Student: The target is a DUF4406 domain-containing protein from an unclassified Flavobterium, and the binder is an antibody Fv. Where do they meet?

Target sequence: MPSKVYIIGSTNDAMSLHTQQRFLKAQKQLELLNLKVFNPLNSFLLYRESKEKAVRCNLHGLLDSNAVYVLKDAMTSGMKDQAELILAMKMNLLIMHEF

Starting design: VH: QVQLTESGPGLVAPSQSLSITCTVSGFSLKYYLIHWVRQPPGKGLEWLVVIFLEDFIHYNSALKSRLSISKDNSKSQVFLKMNSLQTDDTAMYYCARDSPFEYWGQGTTLTVSS VL: DIELTQSPATLSVTPGDSVSLSCRASQSVSKFLHWYQQKSHESPRLLIKYAKTLESGIPSRFSGSGSGTDFTLSINSVETEDFGMYFCQQGRSRLVTFGGGTKLEIK

Backbone model:
């Protein structure tokens, strides 16, 4: 079982209620399985004044993870989610999909 | 069971402050957003605020200067404070979980009167 | 802020009638428009979420349609328990707005 999971999903409107709720649902499901979770939306809260710092924080989180959890909206989202998925595949991470 | 319960002072004099509490059970505040919504007697619903993390809060822009919200995850409680009360703040005050609001409390009535 | 305009303000009908309630947004809310019923002295009850998804436990005579700025709640063959207030709500971004409501009353 992987010990740390990065959530991949659309962050285009990271501060929206819907986006926050969707990532929190995923985090809850993973933490109930006793997995550590990197929620990339938290980086936008931490670095409210710099999108660049938030993105850099998220990349470090992905590099530190040994699995990813791919939300349903990542299949239809922009280049960020596809790039993260490609990187996860290149790193041979375990890839889990949202039910 | 998911349950939310509001509690507050009931009656408050004008110019004073409101403090009301939403106590939740059946879920953890760690994973869910809590909103406050009020309804003056015979009128519509007015959204006040959402909190999802202790430092991530969004207020109704018309009321922002008078509102503050906080929570205590270990007590399963969310706290709303409203300053400088006037008679038109008389309303039923609800807390609700996430949006769309599937789960509402029963509400607590605030009357602002001398 | 996004304004929601509900019409009509009051709708008087006889049980068995079919009705439609309108909600218009001042700017696009995509699918993030939800409908509630509220009876006297009760908390609001979620009916329709994301414009057209029926909430569990809600009778199938209720349906929702629309996207963007124009939304409709339909009740096919109104029953006596359906009388009360109906509100639309948007939550497209971080802020929430309710419409002014439509009162459904017996004729």
């Amino acid at each position: 079982m992987p010990s740390k999971v990065y959530i991949i999903g659309s962050t285009n409107d990271a501060m929206s209620l819907h986006t926050q709720q969707r990532f929190l649902k995923a985090q809850k499901q993973l933490e109930l399985l006793n997995l550590k979770v990197f929620n990339p939306l938290n980086s936008f809260l931490l670095y409210r004044e710099s999108k660049e710092k938030a993105v850099r924080c998220n990349l470090h989180g992905l590099l530190d993870s040994n699995a990813v959890y791919v939300l349903k909206d990542a299949m239809t989202s922009g280049m960020k989610d596809q790039a993260e998925l490609i990187l996860a595949m290149k790193m041979n991470l375990l890839i889990m999909h949202e039910f | 069971q998911v349950q939310l319960t509001e509690s507050g002072p009931g009656l408050v004099a004008p110019s004073q402050s409101l403090s009301i509490t939403c106590t939740v059970s059946g879920f953890s505040l760690k994973y869910y957003l809590i909103h406050w919504v009020r309804q003056p007697p015979g009128k519509g619903l007015e959204w006040l605020v959402v909190i999802f993390l202790e430092d991530f809060i969004h207020y109704n822009s018309a009321l922002k200067s008078r509102l503050s919200i906080s929570k205590d995850n270990s007590k399963s409680q969310v706290f709303l404070k409203m300053n400088s009360l006037q008679t038109d703040d008389t309303a039923m005050y609800y807390c609700a979980r996430d949006s769309p609001f599937e789960y509402w409390g029963q509400g607590t009535t605030l009357t602002v009167s001398s | 802020d996004i304004e929601l305009t509900q019409s009509p303000a009051t709708l008087s009908v006889t049980p068995g009638d079919s009705v439609s309630l309108s909600c218009r947004a001042s700017q696009s809310v995509s699918k993030f428009l939800h409908w509630y019923q509220q009876k006297s002295h009760e908390s609001p009850r979620l009916l329709i979420k994301y414009a057209k998804t029926l909430e569990s436990g809600i009778p199938s005579r209720f349906s929702g349609s629309g996207s963007g700025t124009d939304f409709t709640l339909s009740i096919n063959s109104v029953e006596t328990e359906d009388f009360g207030m109906y509100f639309c709500q948007q939550g497209r971004s971080r802020l929430v707005t309710f419409g002014g409501g439509t009162k459904l009353e017996i004729k």

Tutor: On a largely helical patch. All structures and outcomes here are computed predictions, with nothing measured in a lab. Binder residues are marked heavy or light and numbered sequentially along each chain, not by an antibody scheme.

At the start, heavy K30, Y31 and Y32 face target Q27, K28 and E31. Target L17 lies against heavy L33, H35 and V50, while heavy F56 rests on target M15, Q20 and L45. Each trial mutates the template, meaning the best design so far, and is compared with it.

Student: Heavy I57, in CDR-H2, has no steady contact with the target. Does I57T make the binder stick better?

Tutor: Yes, predicted binding improves, and I57T enters the template. Threonine makes no lasting contact either, but heavy H58 gains a hydrogen bond to the backbone of target M15, and light R94 settles against that methionine. Heavy V50, F52 and D55 lose contacts with target L17, L24 and R48, respectively. The benefit seems indirect, perhaps through a change in how the loop sits.

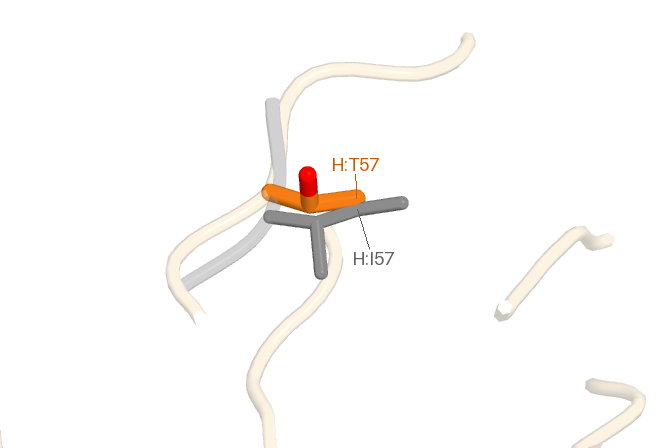
Heavy I57T is shown with the old side chain gray and the new one orange; target residues, blue in close-ups, are too distant to appear here. Dashes in these pictures mark polar contacts in a single prediction; only those that persist from model to model count as bonds in the text.

Student: Heavy L33, in CDR-H1, lies against target L17 and Q21. What does L33D do to affinity?

Tutor: It lowers predicted affinity sharply, so leucine stays. The variant cannot be placed reliably on the target, which leaves its contacts unknown. Burying a charge beside target L17 probably costs aspartate its water shell while giving up hydrophobic packing.

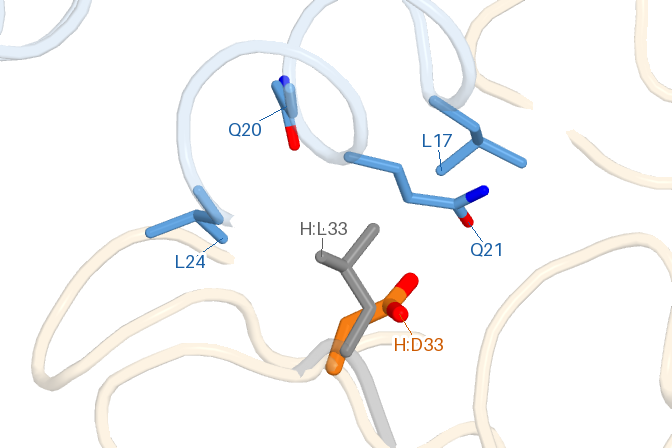
Heavy L33D is laid onto the earlier design's pose, beside target L17, Q20, Q21 and L24.

Student: Heavy E54, in CDR-H2, makes no consistent target contact. Would you keep E54R or drop it?

Tutor: Keep it; modelled binding improves, and this becomes the template. Arginine reaches target N42, L45 and L46, while heavy L33, V50 and F52 pick up contacts with target Q20, L17 and M15, respectively. Its long aliphatic stem plausibly suits the two leucines while its charged tip stays solvated.

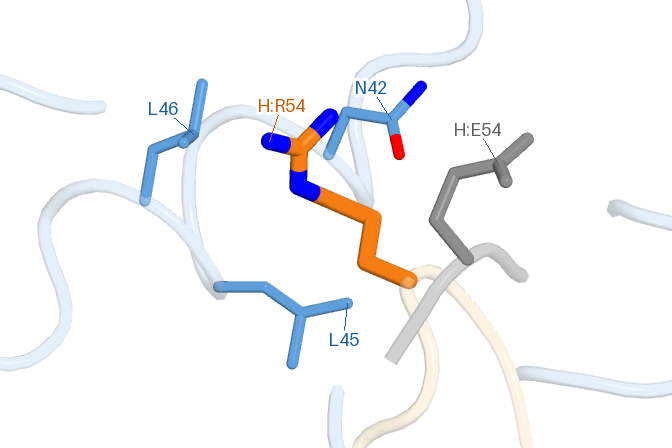
Heavy E54R is shown with target N42, L45 and L46.

Student: Heavy Y31, in CDR-H1, lies along target Q27, K28 and E31 and hydrogen-bonds to that glutamate. Is Y31L a downgrade from the template?

Tutor: Yes, a large predicted downgrade. The binder shifts, and leucine meets target K28 and L32. Heavy F52 and F56 gain some packing, but the tyrosine's hydrogen bond goes, heavy K30 loses its salt bridge to target E31, and heavy Y32 releases target K28. Tyrosine may be what holds this loop in register.

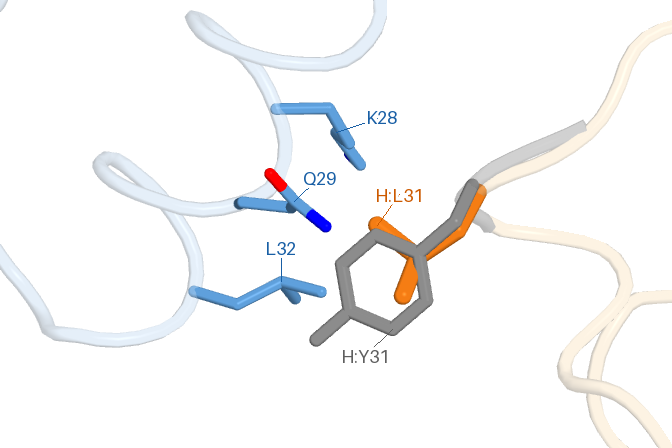
Heavy Y31L is shown near target K28, Q29 and L32, with the old binder laid onto the new pose.

Student: Heavy F52, in CDR-H2, contacts target M15 and Q20. Does binding get worse or better with F52L?

Tutor: Better, by the prediction, so F52L joins I57T and E54R in the template. Leucine keeps both partners. Heavy L53 adds a backbone hydrogen bond to target Q20 and heavy F56 gains contact with target M15, although light S93 loses a hydrogen bond to target D13. A smaller hydrophobic side chain may let the loop nestle closer.

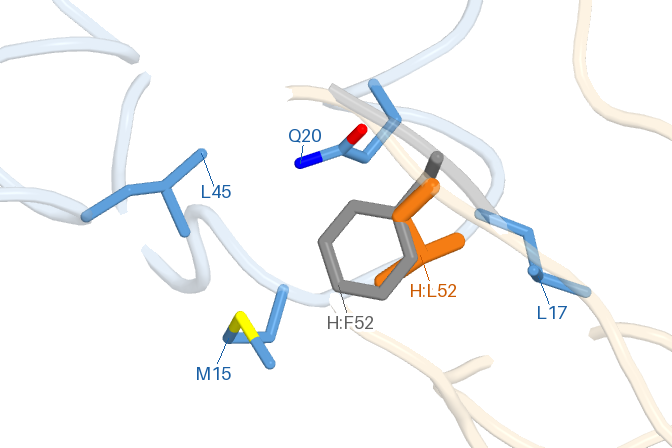
Heavy F52L is shown among target M15, L17, Q20 and L45.

Student: Heavy Y31 now rests on target Q27 and K28, still hydrogen-bonded to target E31. Does Y31E make the binder stick better?

Tutor: No, computed binding is far worse. The new glutamate forms a salt bridge with target K28, but the tyrosine's hydrogen bond and the bridge from heavy K30 to target E31 both vanish. Repulsion between the glutamates could contribute, yet uncharged leucine also does badly, so losing tyrosine is the likelier cause.

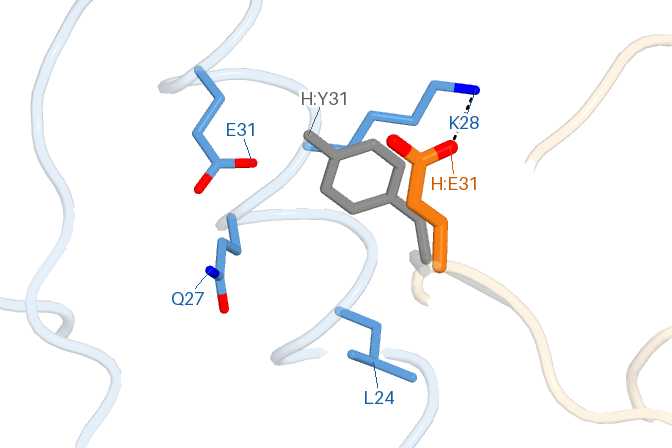
Heavy Y31E is shown with target L24, Q27, K28 and E31.

Student: Heavy S99, in CDR-H3, hydrogen-bonds through its backbone to target Q21. What does S99E do to affinity?

Tutor: Nothing meaningful; predicted affinity holds steady, and the template keeps serine. Glutamate preserves the bond and adds contact with target L17. Presumably the backbone does the useful work here.

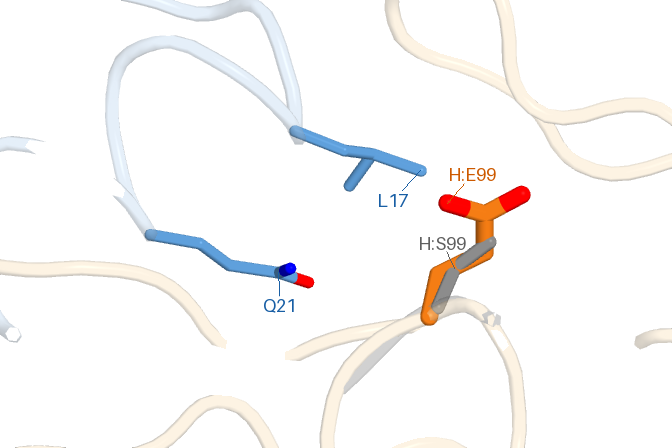
Heavy S99E is shown beside target L17 and Q21.

Student: Light L95, in CDR-L3, only grazes target L17. Would you keep L95Y or drop it?

Tutor: Either way; modelled binding doesn't shift, so leucine remains. Tyrosine also just brushes target L17, suggesting that its extra bulk finds little to grip.

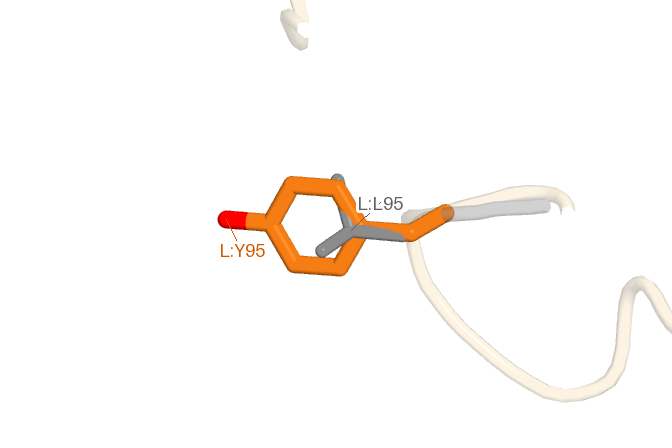
Light L95Y is shown with no target residue near enough to draw.

Student: Back to heavy Y31, with its packing against target Q27 and K28 and its bond to target E31. Should Y31I count as a downgrade?

Tutor: Yes, a steep one in the prediction. Isoleucine touches only target K28, and heavy K30 again loses its salt bridge. Leucine, glutamate and isoleucine all lack tyrosine's ring and hydroxyl, which seem to support the neighbouring charge pair as well as making their own contacts.

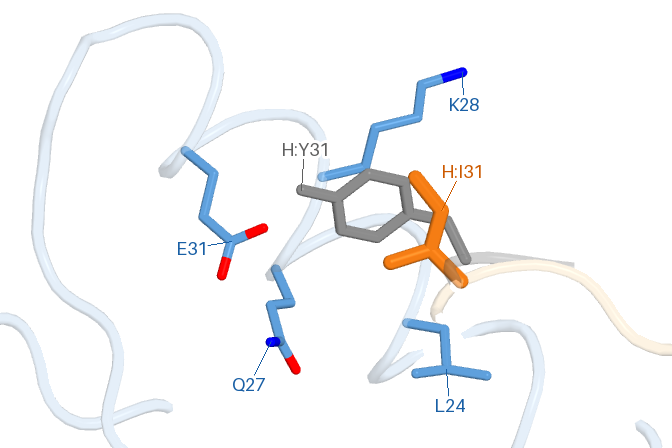
Heavy Y31I is shown facing target L24, Q27, K28 and E31.

Student: Heavy V50, in CDR-H2, sits against target L17. Is binding worse or better with V50F?

Tutor: It is expected to be much worse, so valine stays. Phenylalanine still meets target L17, but heavy L52 trades target M15 for L24, and target Q20 loses both its contact with heavy L33 and its bond to heavy L53. Light Y50 gains contact with target H18. The ring probably crowds the pocket and displaces its neighbours.

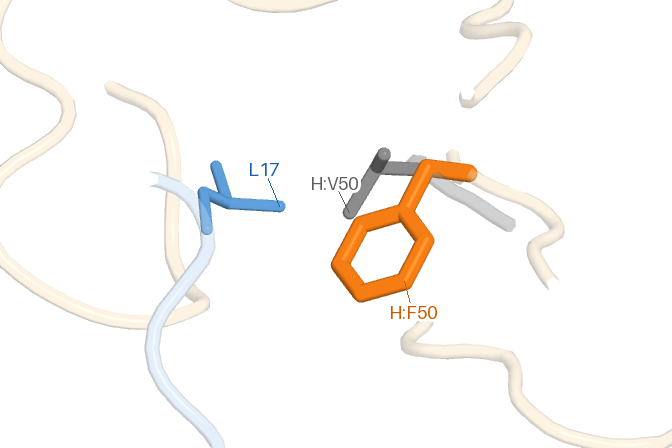
Heavy V50F is shown next to target L17.

Student: Light S93, in CDR-L3, shares a backbone-to-backbone hydrogen bond with target L17. Does S93I make the binder stick better?

Tutor: No, predicted binding stays roughly where it was, and the template is unchanged. The bond survives, as makes sense for an interaction that uses no side-chain atoms.

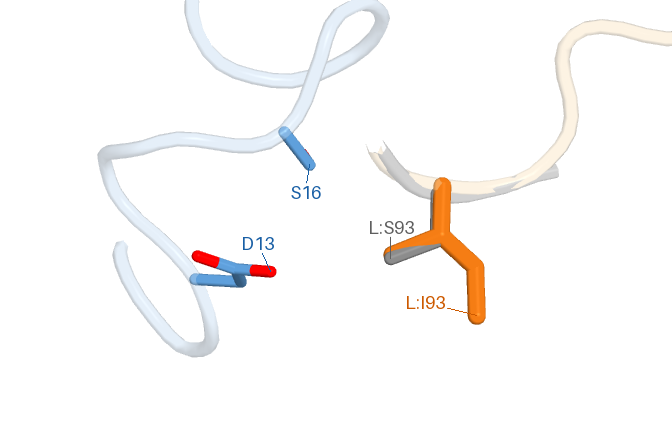
Light S93I is shown near target D13 and S16.

Student: Light G91, also in CDR-L3, has only a glancing contact with target L17. What does G91N do to affinity?

Tutor: Nothing of note in the prediction, so glycine stays. Asparagine hardly engages target L17 either, and light F32 loses contact with target H18, hinting that this contact matters little.

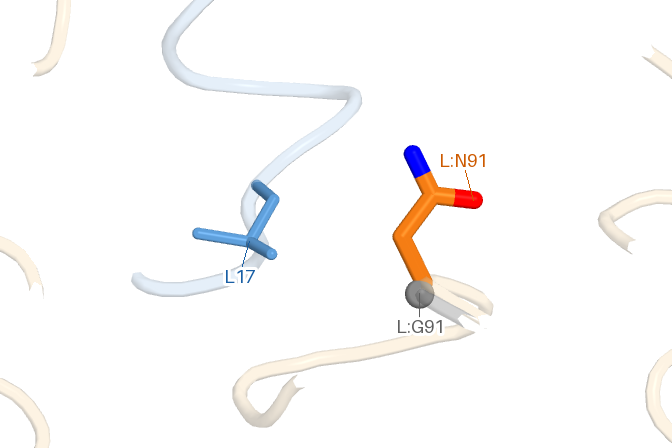
Light G91N is shown with target L17.

Student: Would you keep or drop light S93N, at the serine whose backbone pairs with that of target L17?

Tutor: Either would do; computed binding is level, and serine remains. Asparagine retains the backbone bond just as isoleucine does, so the position appears to accept both polar and hydrophobic side chains.

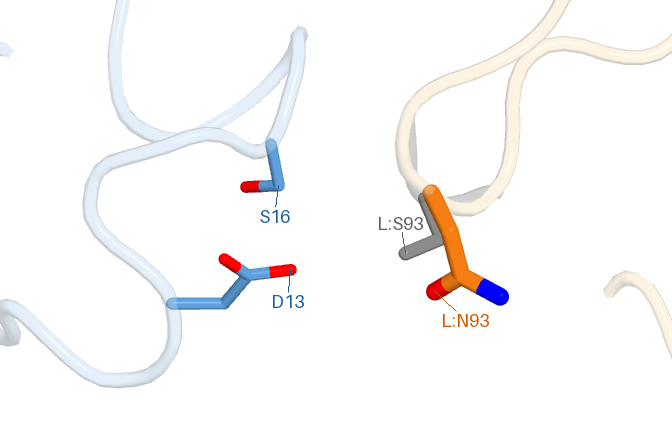
Light S93N is shown alongside target D13 and S16.

Student: Is light G91S, at the glycine that skims target L17, a downgrade?

Tutor: No, it is predicted to be a lateral move and isn't carried forward. Serine's contact with target L17 is equally marginal. There seems to be room for a modest side chain, but neither replacement adds a useful interaction.

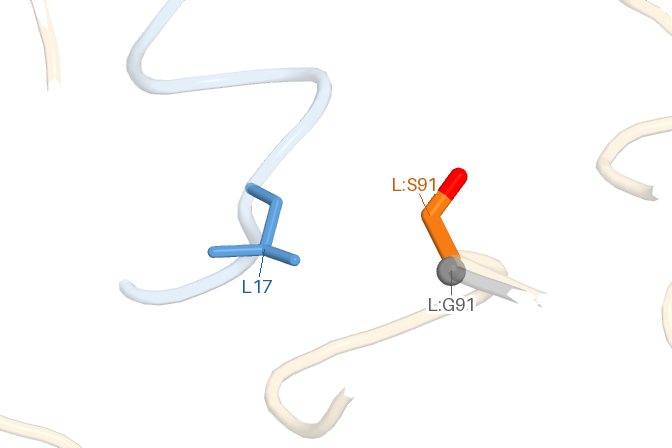
Light G91S is shown beside target L17.

Student: Light F32, in CDR-L1, leans on target H18. Does binding get worse or better with F32T?

Tutor: Most likely neither, going by the prediction, and the template keeps phenylalanine. Threonine has no stable target contact, which again suggests that this packing is dispensable.

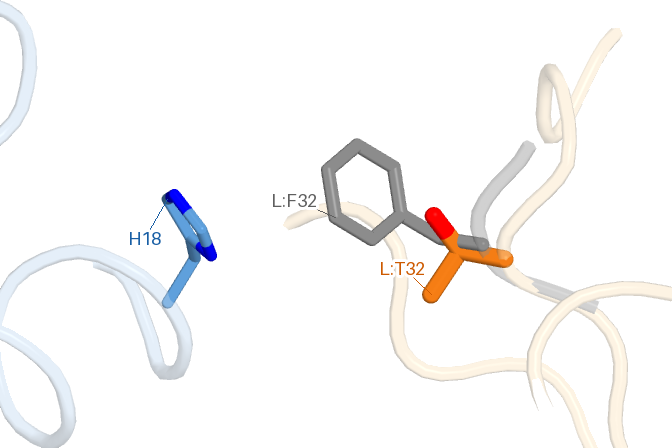
Light F32T is shown with target H18.

Student: Heavy Y32, in CDR-H1, lies against target K28 and hydrogen-bonds to it. Does Y32W make the binder stick better?

Tutor: No, modelled binding is about the same, so tyrosine stays. Tryptophan keeps the packing without the hydrogen bond, and heavy R54 gains contact with target L46. An aromatic face against the lysine may be enough.

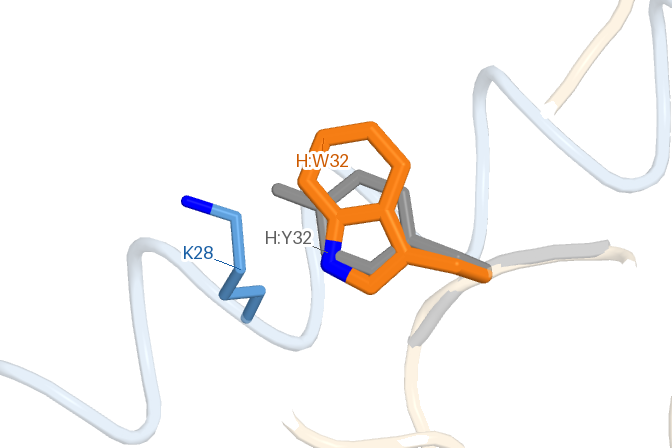
Heavy Y32W is shown next to target K28.

Student: Light R94, in CDR-L3, forms a salt bridge with target D13 and rests on target M15. What does R94F do to affinity?

Tutor: It lowers predicted affinity greatly. Phenylalanine touches target M15, S16, L17 and Q20, and heavy L53 reaches target N42. However, the salt bridge is gone, and heavy L52 and H58 lose their packing against target M15. The broader contact apparently cannot repay those losses.

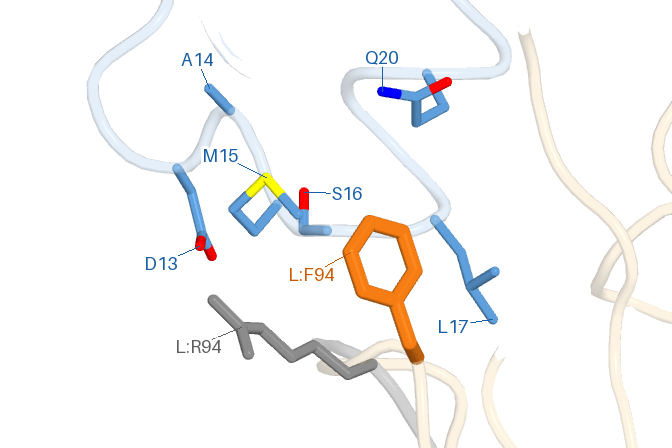
Light R94F is shown among target D13, M15, S16, L17 and Q20.

Student: Which design comes out best overall?

Tutor: The one carrying heavy I57T, E54R and F52L, with the light chain unchanged. It is predicted to bind far better than the start, and its interface is modelled with confidence.

Final design: VH: QVQLTESGPGLVAPSQSLSITCTVSGFSLKYYLIHWVRQPPGKGLEWLVVILLRDFTHYNSALKSRLSISKDNSKSQVFLKMNSLQTDDTAMYYCARDSPFEYWGQGTTLTVSS VL: DIELTQSPATLSVTPGDSVSLSCRASQSVSKFLHWYQQKSHESPRLLIKYAKTLESGIPSRFSGSGSGTDFTLSINSVETEDFGMYFCQQGRSRLVTFGGGTKLEIK

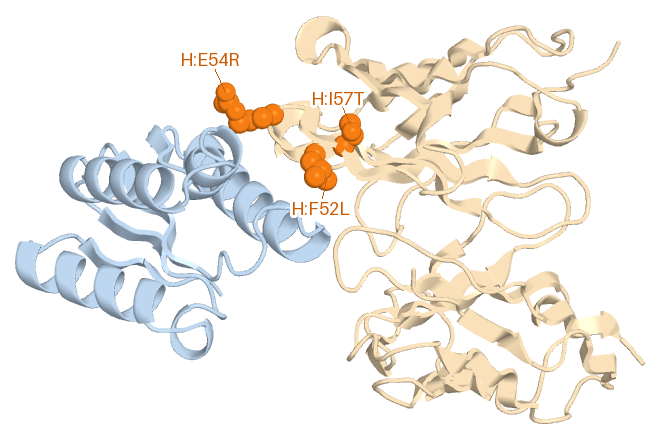
The whole final complex is shown with the target pale blue, the binder pale orange and the side chains at heavy I57T, E54R and F52L as orange spheres.

Student: So what does this target want from a binder?

Tutor: The predictions favor a snug hydrophobic pocket for target L17, with leucine at heavy 33 and a compact valine at heavy 50, beside heavy H35. They also favor polar anchors: tyrosine at heavy 31 and lysine at heavy 30 engaging target E31, and arginine at light 94 pairing with target D13 while covering target M15.

In CDR-H2, they prefer leucine over phenylalanine at heavy 52 against target M15 and Q20, a long arginine at heavy 54 over target N42 and L45, and threonine at heavy 57, which seems to act indirectly.

Heavy 99 and light 93 bond through their backbones and tolerate the replacements tried, as do light 32, 91 and 95, while heavy 32 accepts another aromatic. The predictions argue against an acid at heavy 33, a bulky ring at heavy 50, an aliphatic or acidic residue at heavy 31, and trading the charge at light 94 for aromatic packing.